Side-chain substitutions in a minibinder modelled against HisH

The starting design was a 70-residue minibinder that laid two helices across its target, HisH, a subunit of imidazole glycerol phosphate synthase from the Terrabacteria group. All structures and binding outcomes described here were computed, and none was measured.

Target sequence: MARIVIVDYGMGNLASVRNALRAVGFEAAVSDDPAAVAGADGLVLPGVGAFGTGMQNLARRGLDQAVRQAAAAGRPVLGICLGMQLLLAEGDEGGPRPGLGLLEGRVARLPDGLPLPQIGWNLVEPQRDHPLFAGLPTPFWAYFDHAYAVEGEPPSTALALTDYGRTYPSVVGRGNLLGIQFHPEKSSRAGLRMLANWGRMVCDLISTRPST

Starting binder sequence: GLKNLSKKERKRRKKQIRRVEKAFRDFGIAANEIADEAFDNGEFDLEEEFYNMSREAFKEAKKALRLLDN

Co-folded model of the target and the binder:
């Protein structure tokens, strides 16, 4: 059975993610132990709150390096909401700060003119086929709760786009790394389908890893 | 459309539309909170009903926002 670890770096949203994974057949351990994080078969980086606080909390516990180690080892890493943002190169919520630097992109406040934070259901537009979207309609509705998003021209890692005052990547990914700006654990059947798809990707990668 | 209104009338109409949007958004948020609790409690029929209501409210909120661009 795959060892999925939800990284506990003190930014919340742990129980909802674990409950959603369990609902689709995947047990996950919540841990703040860098060794458990670095050795996991798949990682979920959850969380809500400010980018700067999130990075401080990861660094304080050595979890930033543990996540980088798992990513470098080719283990699937799924960032959700704040966790997606922390996978990126930079963000400025709570002050300008480098991210984990695992995916390109900079996080900035969404433009004024619409209510912020964006709270509620909005459309997600997949830009290409990807196993994460298997069995989902195109587009699909998902639940958002954020005021900051990737700014500028969508990067080559953009897998899906959403419009809220401007168009921005709502899903990013490259190789074993995926980021979701919305909350799949709160997005009903579509969100649960995505989590099931990701859990399957973890299991598939275990079966293809070289023996060491 | 908003194009046929005076500047003062256009501003007033946009404020009215924003109030409609907020009403739908607030309803959708409240419905979503019920759905989240129902999911955590294993009440999946109730969860589905309130997620559906929430999504529909946000569809209407989005329609209202599009009227602000006229």

The binder's first helix ran from the target's Pro115 and Ile119, past Trp121 and Tyr143, to a helical patch around Asn19. Its second helix reached from the target's Arg189, across Trp121 and Trp141, to Leu114. Each round altered the parent sequence, meaning the best binder so far, and was judged against it.

The first round put tyrosine in place of Glu47 and tryptophan in place of Lys59, and this variant was predicted to bind the target worse. On the second helix, Glu47 had formed a salt bridge with the target's Arg189, and Lys59 had rested on its Trp141. The variant could not be placed reliably. Lost charge or added bulk might have been responsible, and the starting design remained the parent.

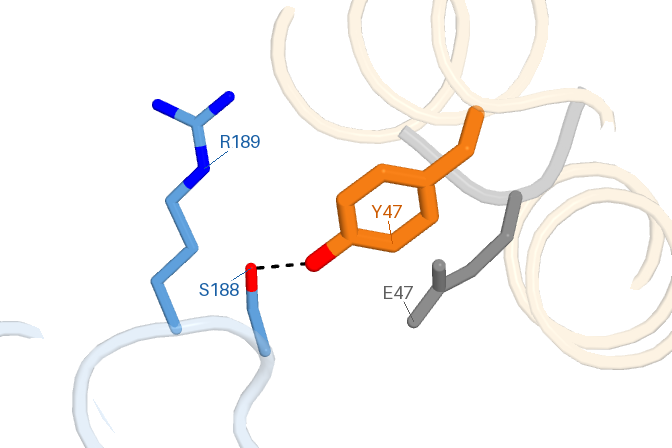
Tyrosine in place of Glu47 near the target's Ser188 and Arg189, with the old side chain gray, the new one orange and target residues blue. Throughout, dashed lines are the polar contacts of just the one model drawn; a bond that most other predictions lack is treated as absent in the text.

In round two, leucine in place of Lys62 gave an improved predicted affinity. The lysine had hydrogen-bonded to the target's Asn122, whereas leucine packed against Asn122, Trp141 and Tyr164. The binder's Leu65 also reached Tyr164, although Glu47 lost its salt bridge. A compact hydrophobic side chain apparently suited this aromatic surface better than a charged one, and Leu62 was carried forward.

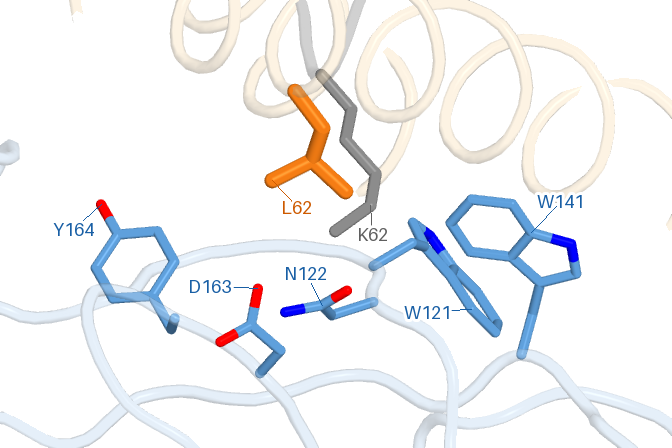
Leucine in place of Lys62, with the target's Trp121, Asn122, Trp141, Asp163 and Tyr164.

Round three put leucine in place of Phe58, and predicted binding was far weaker than the parent's. Phe58, on the second helix, had covered the target's Ile119, Gly120 and Trp121, and the variant had no dependable pose. Glycine leaves the strand's backbone exposed, and a broad, flat ring probably covered it as a smaller, branched side chain could not. Phe58 was retained.

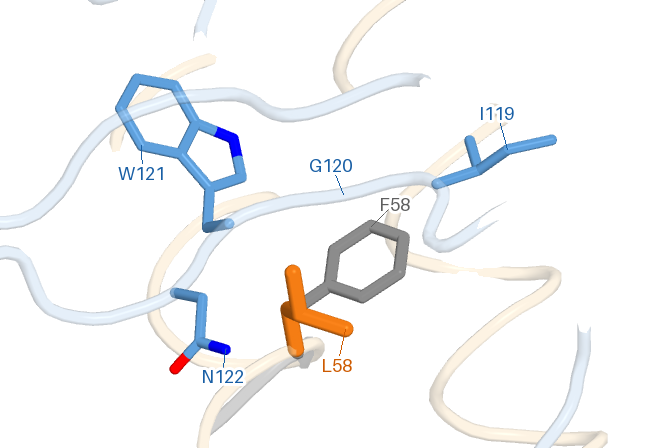
Leucine in place of Phe58, laid onto the earlier design's pose beside target residues Ile119 to Asn122.

Round four combined proline in place of Ala23, glutamate in place of Asp36 and lysine in place of Arg55. This variant was predicted to bind better. Position 23 stayed clear of the target, and Lys55 lay on the target's Trp121 and Trp141 as arginine had. The longer Glu36, on the first helix, packed against the target's Lys186, which aspartate had only grazed. The binder's Arg18, Asn32 and Tyr51 also gained packing on the target's Pro115, Trp121 and Lys186, respectively. No single substitution could be credited, and all three entered the parent sequence.

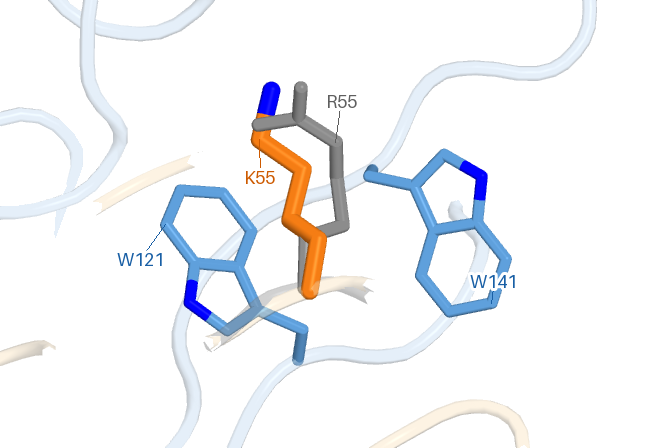
Lysine in place of Arg55, with the target's Trp121 and Trp141.

In round five, leucine in place of Glu36 and alanine in place of Ser54 severely compromised the predicted affinity. Leucine still lay against the target's Lys186 but could not complement its charge, and alanine lacked the hydroxyl through which Ser54, on the second helix, had hydrogen-bonded to the target's Trp121. The binder's Asp40, Tyr51 and Leu65 also lost contacts. Either polar group might have been holding the helices in position, and both were retained.

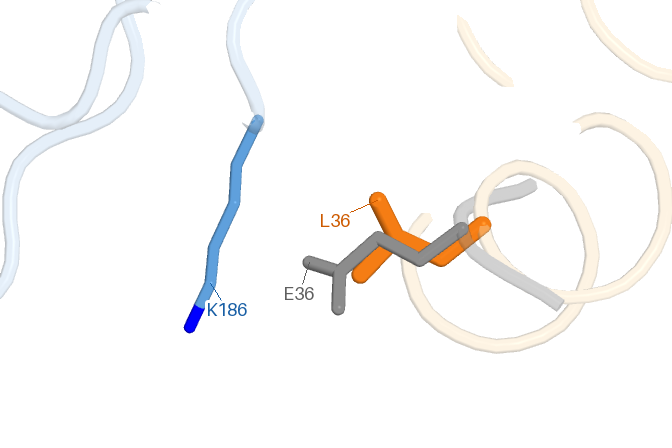
Leucine in place of Glu36, beside the target's Lys186.

Round six put methionine in place of both Ile29 and Lys55, and glutamine in place of Glu36. Relative to the parent, predicted binding was weaker. Each new side chain kept its predecessor's target partners: Ile119 for position 29, Lys186 for 36, and the two tryptophans for 55. However, the binder's Asn32 no longer packed on the target's Trp121, nor Tyr51 on Lys186. The fit appeared to have loosened, outweighing any relief from parting the binder's Asp69 and the target's like-charged Asp163. The variant was discarded.

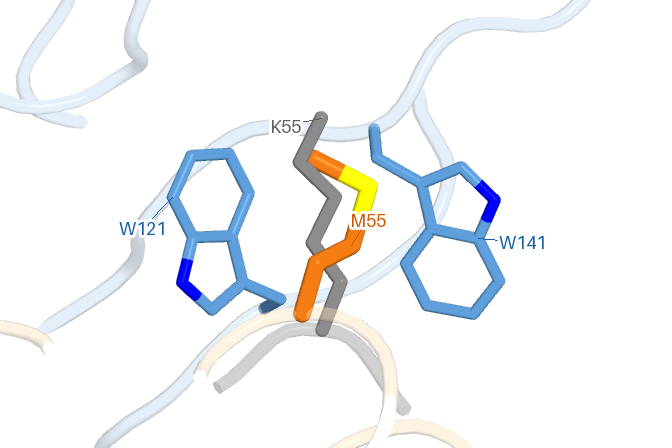
Methionine in place of Lys55, with the target's Trp121 and Trp141.

Round seven introduced lysine in place of Arg25 and tyrosine in place of both Glu36 and Phe58. This variant was predicted to bind far worse. The original residues had touched the target's Pro115, Lys186 and the Ile119 to Trp121 strand, respectively, and no reliable complex emerged without them. A hydroxyl at 58 might have been difficult to bury, but the other substitutions could equally have contributed. The parent was unchanged.

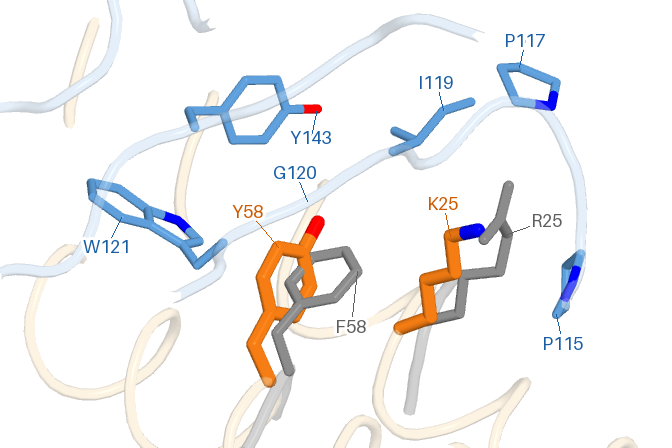
Tyrosine in place of Phe58 and lysine in place of Arg25, near the target's Pro115, Pro117, Ile119, Gly120, Trp121 and Tyr143.

Introduced together in round eight, glutamine in place of Asn32 and tyrosine in place of Phe44 improved the predicted affinity. Gln32, on the first helix, kept the hydrogen bond to the target's Trp121 and the packing on Trp121 and Tyr143. One methylene longer, it also hydrogen-bonded to the backbone of the target's Lys186. Position 44 made no lasting contact, while the binder's Arg66 gained a salt bridge to the target's Asp163. The amide's extra reach was a plausible explanation, though it was not tested alone. Both substitutions were kept.

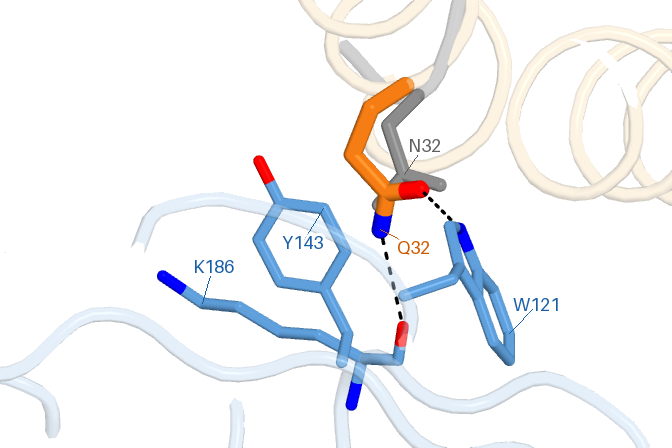
Glutamine in place of Asn32, with the target's Trp121, Tyr143 and Lys186.

Round nine put serine in place of Asn52 and lysine in place of Arg66, and predicted binding was roughly equivalent to the parent's. Neither residue at 52 engaged the target, and Lys66 did not maintain the salt bridge to the target's Asp163. That pairing, near the end of the second helix, therefore seemed to add little. The parent was retained.

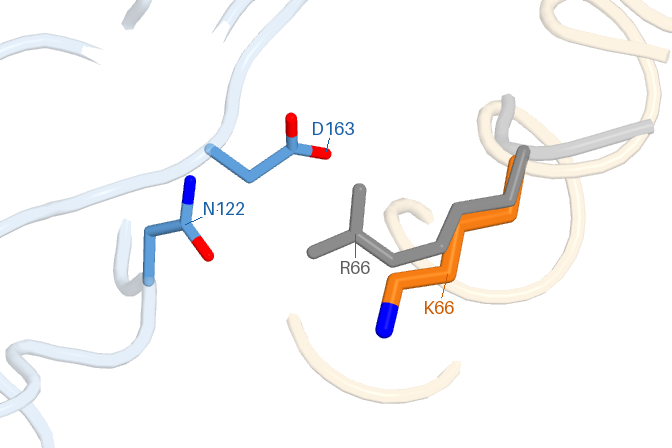
Lysine in place of Arg66, near the target's Asn122 and Asp163.

Round ten combined methionine in place of Arg25, phenylalanine in place of Ile29 and leucine in place of Lys59. This variant was predicted to bind far worse. Arg25 had by then only brushed the target's Ile119, Ile29 had packed against it, and Lys59 had lain on the target's Trp141. The variant found no convincing pose and was dropped. Crowding by the ring at 29 was one possible cause, and the loss of two positive charges another.

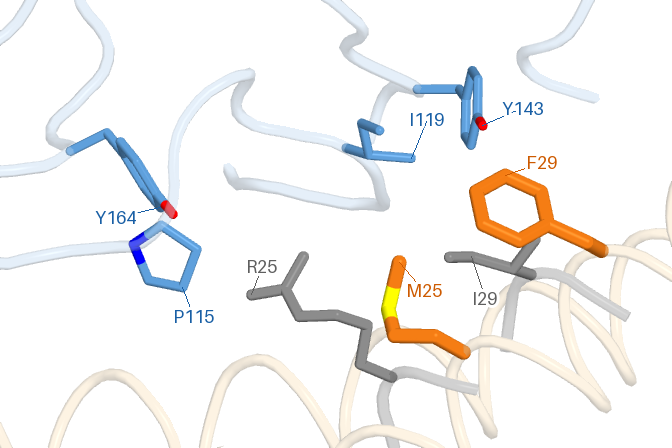
Phenylalanine in place of Ile29 and methionine in place of Arg25, near the target's Pro115, Ile119, Tyr143 and Tyr164.

In round eleven, aspartate in place of Glu36 left the predicted affinity essentially conserved. Aspartate packed against the target's Lys186 and added a salt bridge to it, without evident benefit. Either acid thus served here, which cautioned against attributing the gain in round four to glutamate. Glu36 stayed.

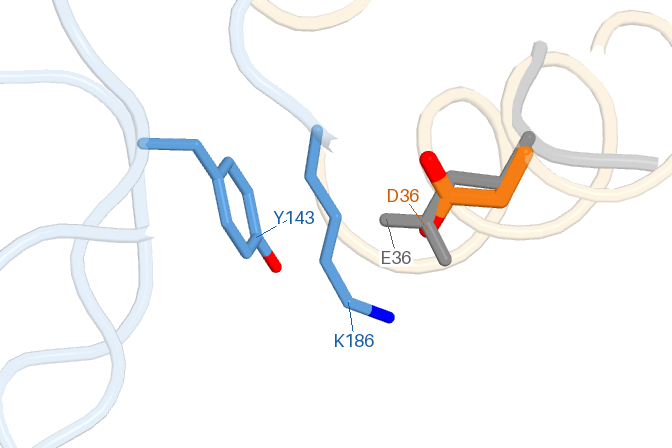
Aspartate in place of Glu36, with the target's Tyr143 and Lys186.

Round twelve put alanine in place of Glu47 and threonine in place of Ala64, and predicted binding was stronger than the parent's. Neither position held a steady target contact before or after, so any effect was presumably indirect. The binder's Glu48 now packed on the target's Arg189, Asp69 was no longer close to the target's Asp163, and Leu65 left the target's Tyr164. A small shift of the second helix could account for this, although the contacts did not settle the cause. The variant became the parent.

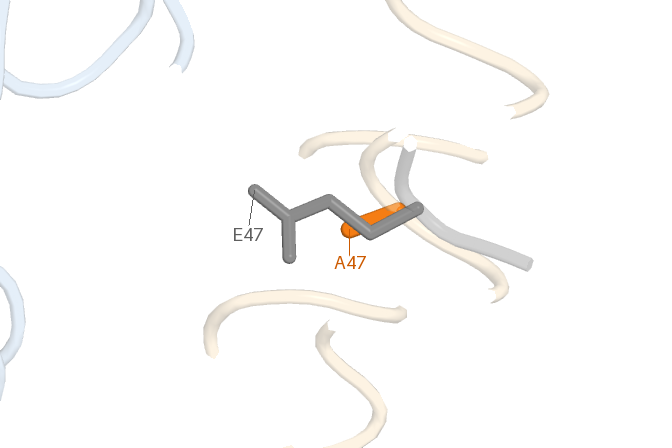
Alanine in place of Glu47, with no target residue close enough to be drawn.

In round thirteen, the variant with histidine in place of Arg18 and proline in place of Leu68 was predicted to bind worse. Histidine packed on the target's Pro115, where arginine had only skimmed Gly113, but proline gave up the contact of Leu68 with the target's Leu114. Since proline cannot donate a backbone hydrogen bond, it may also have frayed the end of the second helix. Neither substitution was adopted.

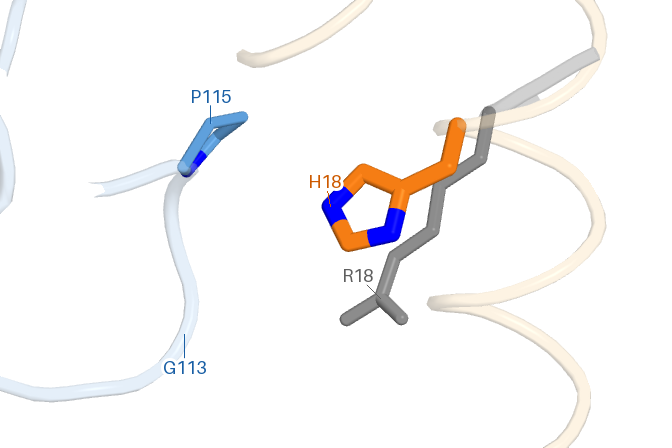
Histidine in place of Arg18, near the target's Gly113 and Pro115.

In round fourteen, alanine in place of Glu48 sharply compromised the predicted affinity. In the parent, Glu48 had hydrogen-bonded to the target's Ser188 and had both packed against and formed a salt bridge with Arg189. Alanine did none of this. Because the substitution was made alone, it pointed to Glu48 as an anchor for the second helix, probably through both charge and reach. Glutamate was retained.

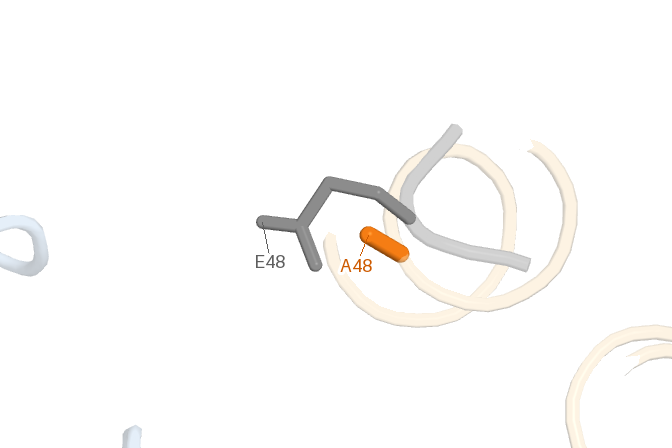
Alanine in place of Glu48, with the old binder laid onto the new pose and no target residue close enough to be drawn.

Round fifteen put asparagine in place of Glu48 and phenylalanine in place of Leu65. Against the parent, predicted binding was far weaker, and the variant could not be positioned with confidence. Shorter and neutral, asparagine could not reproduce the salt bridge to the target's Arg189, which might have sufficed to explain the result. The effect of a ring at 65, where leucine had met the target's Pro115, remained unresolved. Both were rejected.

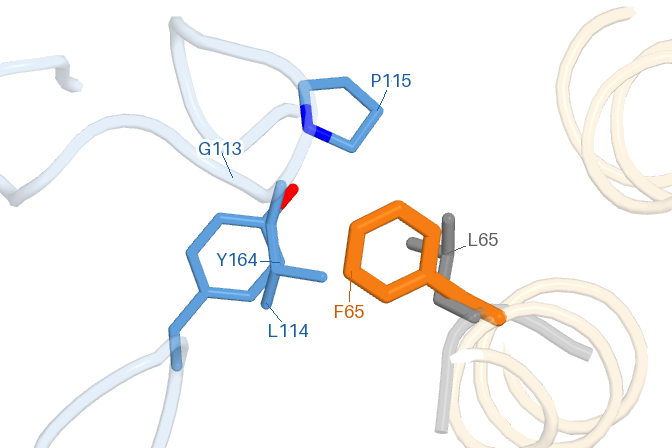
Phenylalanine in place of Leu65, laid onto the earlier design's pose near the target's Gly113, Leu114, Pro115 and Tyr164.

Round sixteen paired aspartate in place of Glu36 with isoleucine in place of Phe39, and this variant was predicted to bind worse. Aspartate again formed a salt bridge with the target's Lys186. Phe39, on the first helix, had spanned the target's Asn19, Ala20, Ala23 and Leu192, whereas isoleucine scarcely reached Asn19. As aspartate alone had made little difference in an earlier parent, the loss of the ring was the likelier cause. The parent stood.

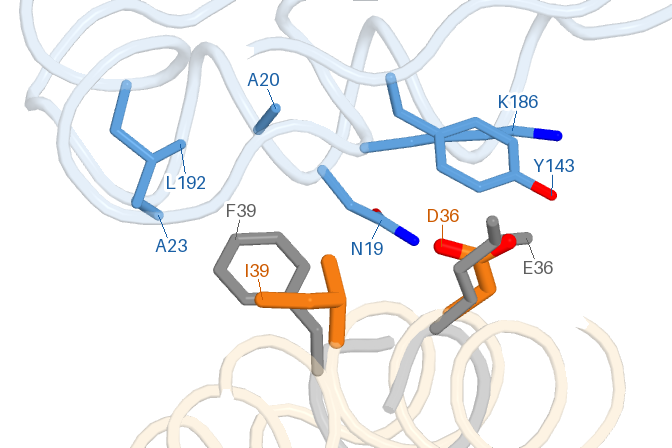
Isoleucine in place of Phe39 and aspartate in place of Glu36, with the target's Asn19, Ala20, Ala23, Tyr143, Lys186 and Leu192.

In round seventeen, alanine in place of Lys15 and arginine in place of Tyr51 greatly compromised the predicted affinity. Lys15 had made no persistent contact, while Tyr51, on the second helix, had packed against the target's Trp121, Lys186 and Ser188. No trustworthy pose was obtained. Suspicion fell on the arginine, which removed a ring and brought positive charge towards the target's Lys186 and Arg189, but it was not tested separately. The variant was set aside.

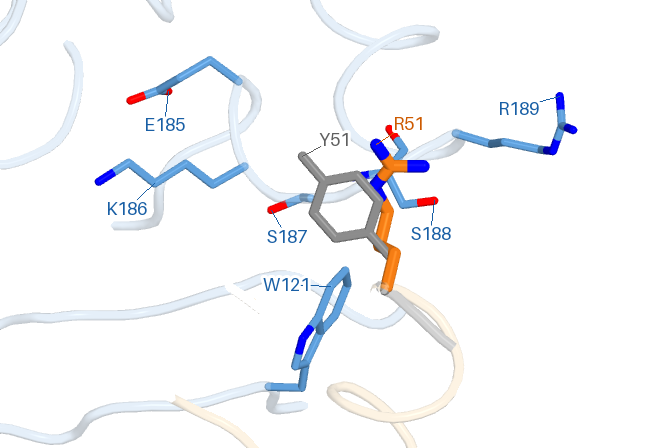
Arginine in place of Tyr51, laid onto the earlier design's pose near the target's Trp121 and Glu185 to Arg189.

The best design overall was that of round twelve, which had a confidently modelled interface and was predicted to bind far better than the starting design. It carried the substitutions Pro23, Gln32, Glu36, Tyr44, Ala47, Lys55, Leu62 and Thr64.

Final binder sequence: GLKNLSKKERKRRKKQIRRVEKPFRDFGIAAQEIAEEAFDNGEYDLAEEFYNMSKEAFKEALKTLRLLDN

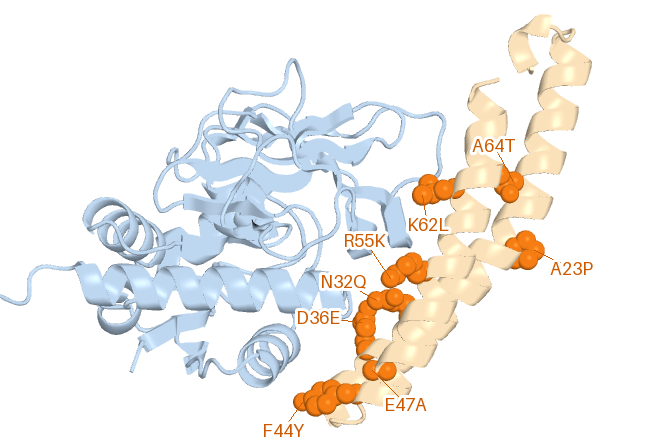
The final complex, with the target pale blue, the binder pale orange and side chains that differ from the start as orange spheres.

Taken together, the predictions favored a binder that enclosed the target's Trp121, with phenylalanine at 58, tyrosine at 51, and hydrogen bonds from serine at 54 and glutamine at 32. On either side, they favored leucine at 62 against the target's Trp141 and Tyr164, and phenylalanine at 39 over its Ala20 and Leu192. The target's basic residues were best met by acids, with glutamate at 48 for Arg189 and either acid at 36 for Lys186. The binder's Ile29, Lys55, Lys59, Leu65 and Leu68 completed the hydrophobic packing, and its Asp40 hydrogen-bonded to the target's Asn19.

Single substitutions gave the firmest evidence, at positions 48, 58 and 62, where the predictions argued against removing the acid, shrinking the ring or restoring the lysine. Less certainly, they disfavored a smaller residue at 39, a positive charge at 51, loss of the polar groups at 36 and 54, and proline at 68. Salt bridges from positions 47 and 66 appeared dispensable.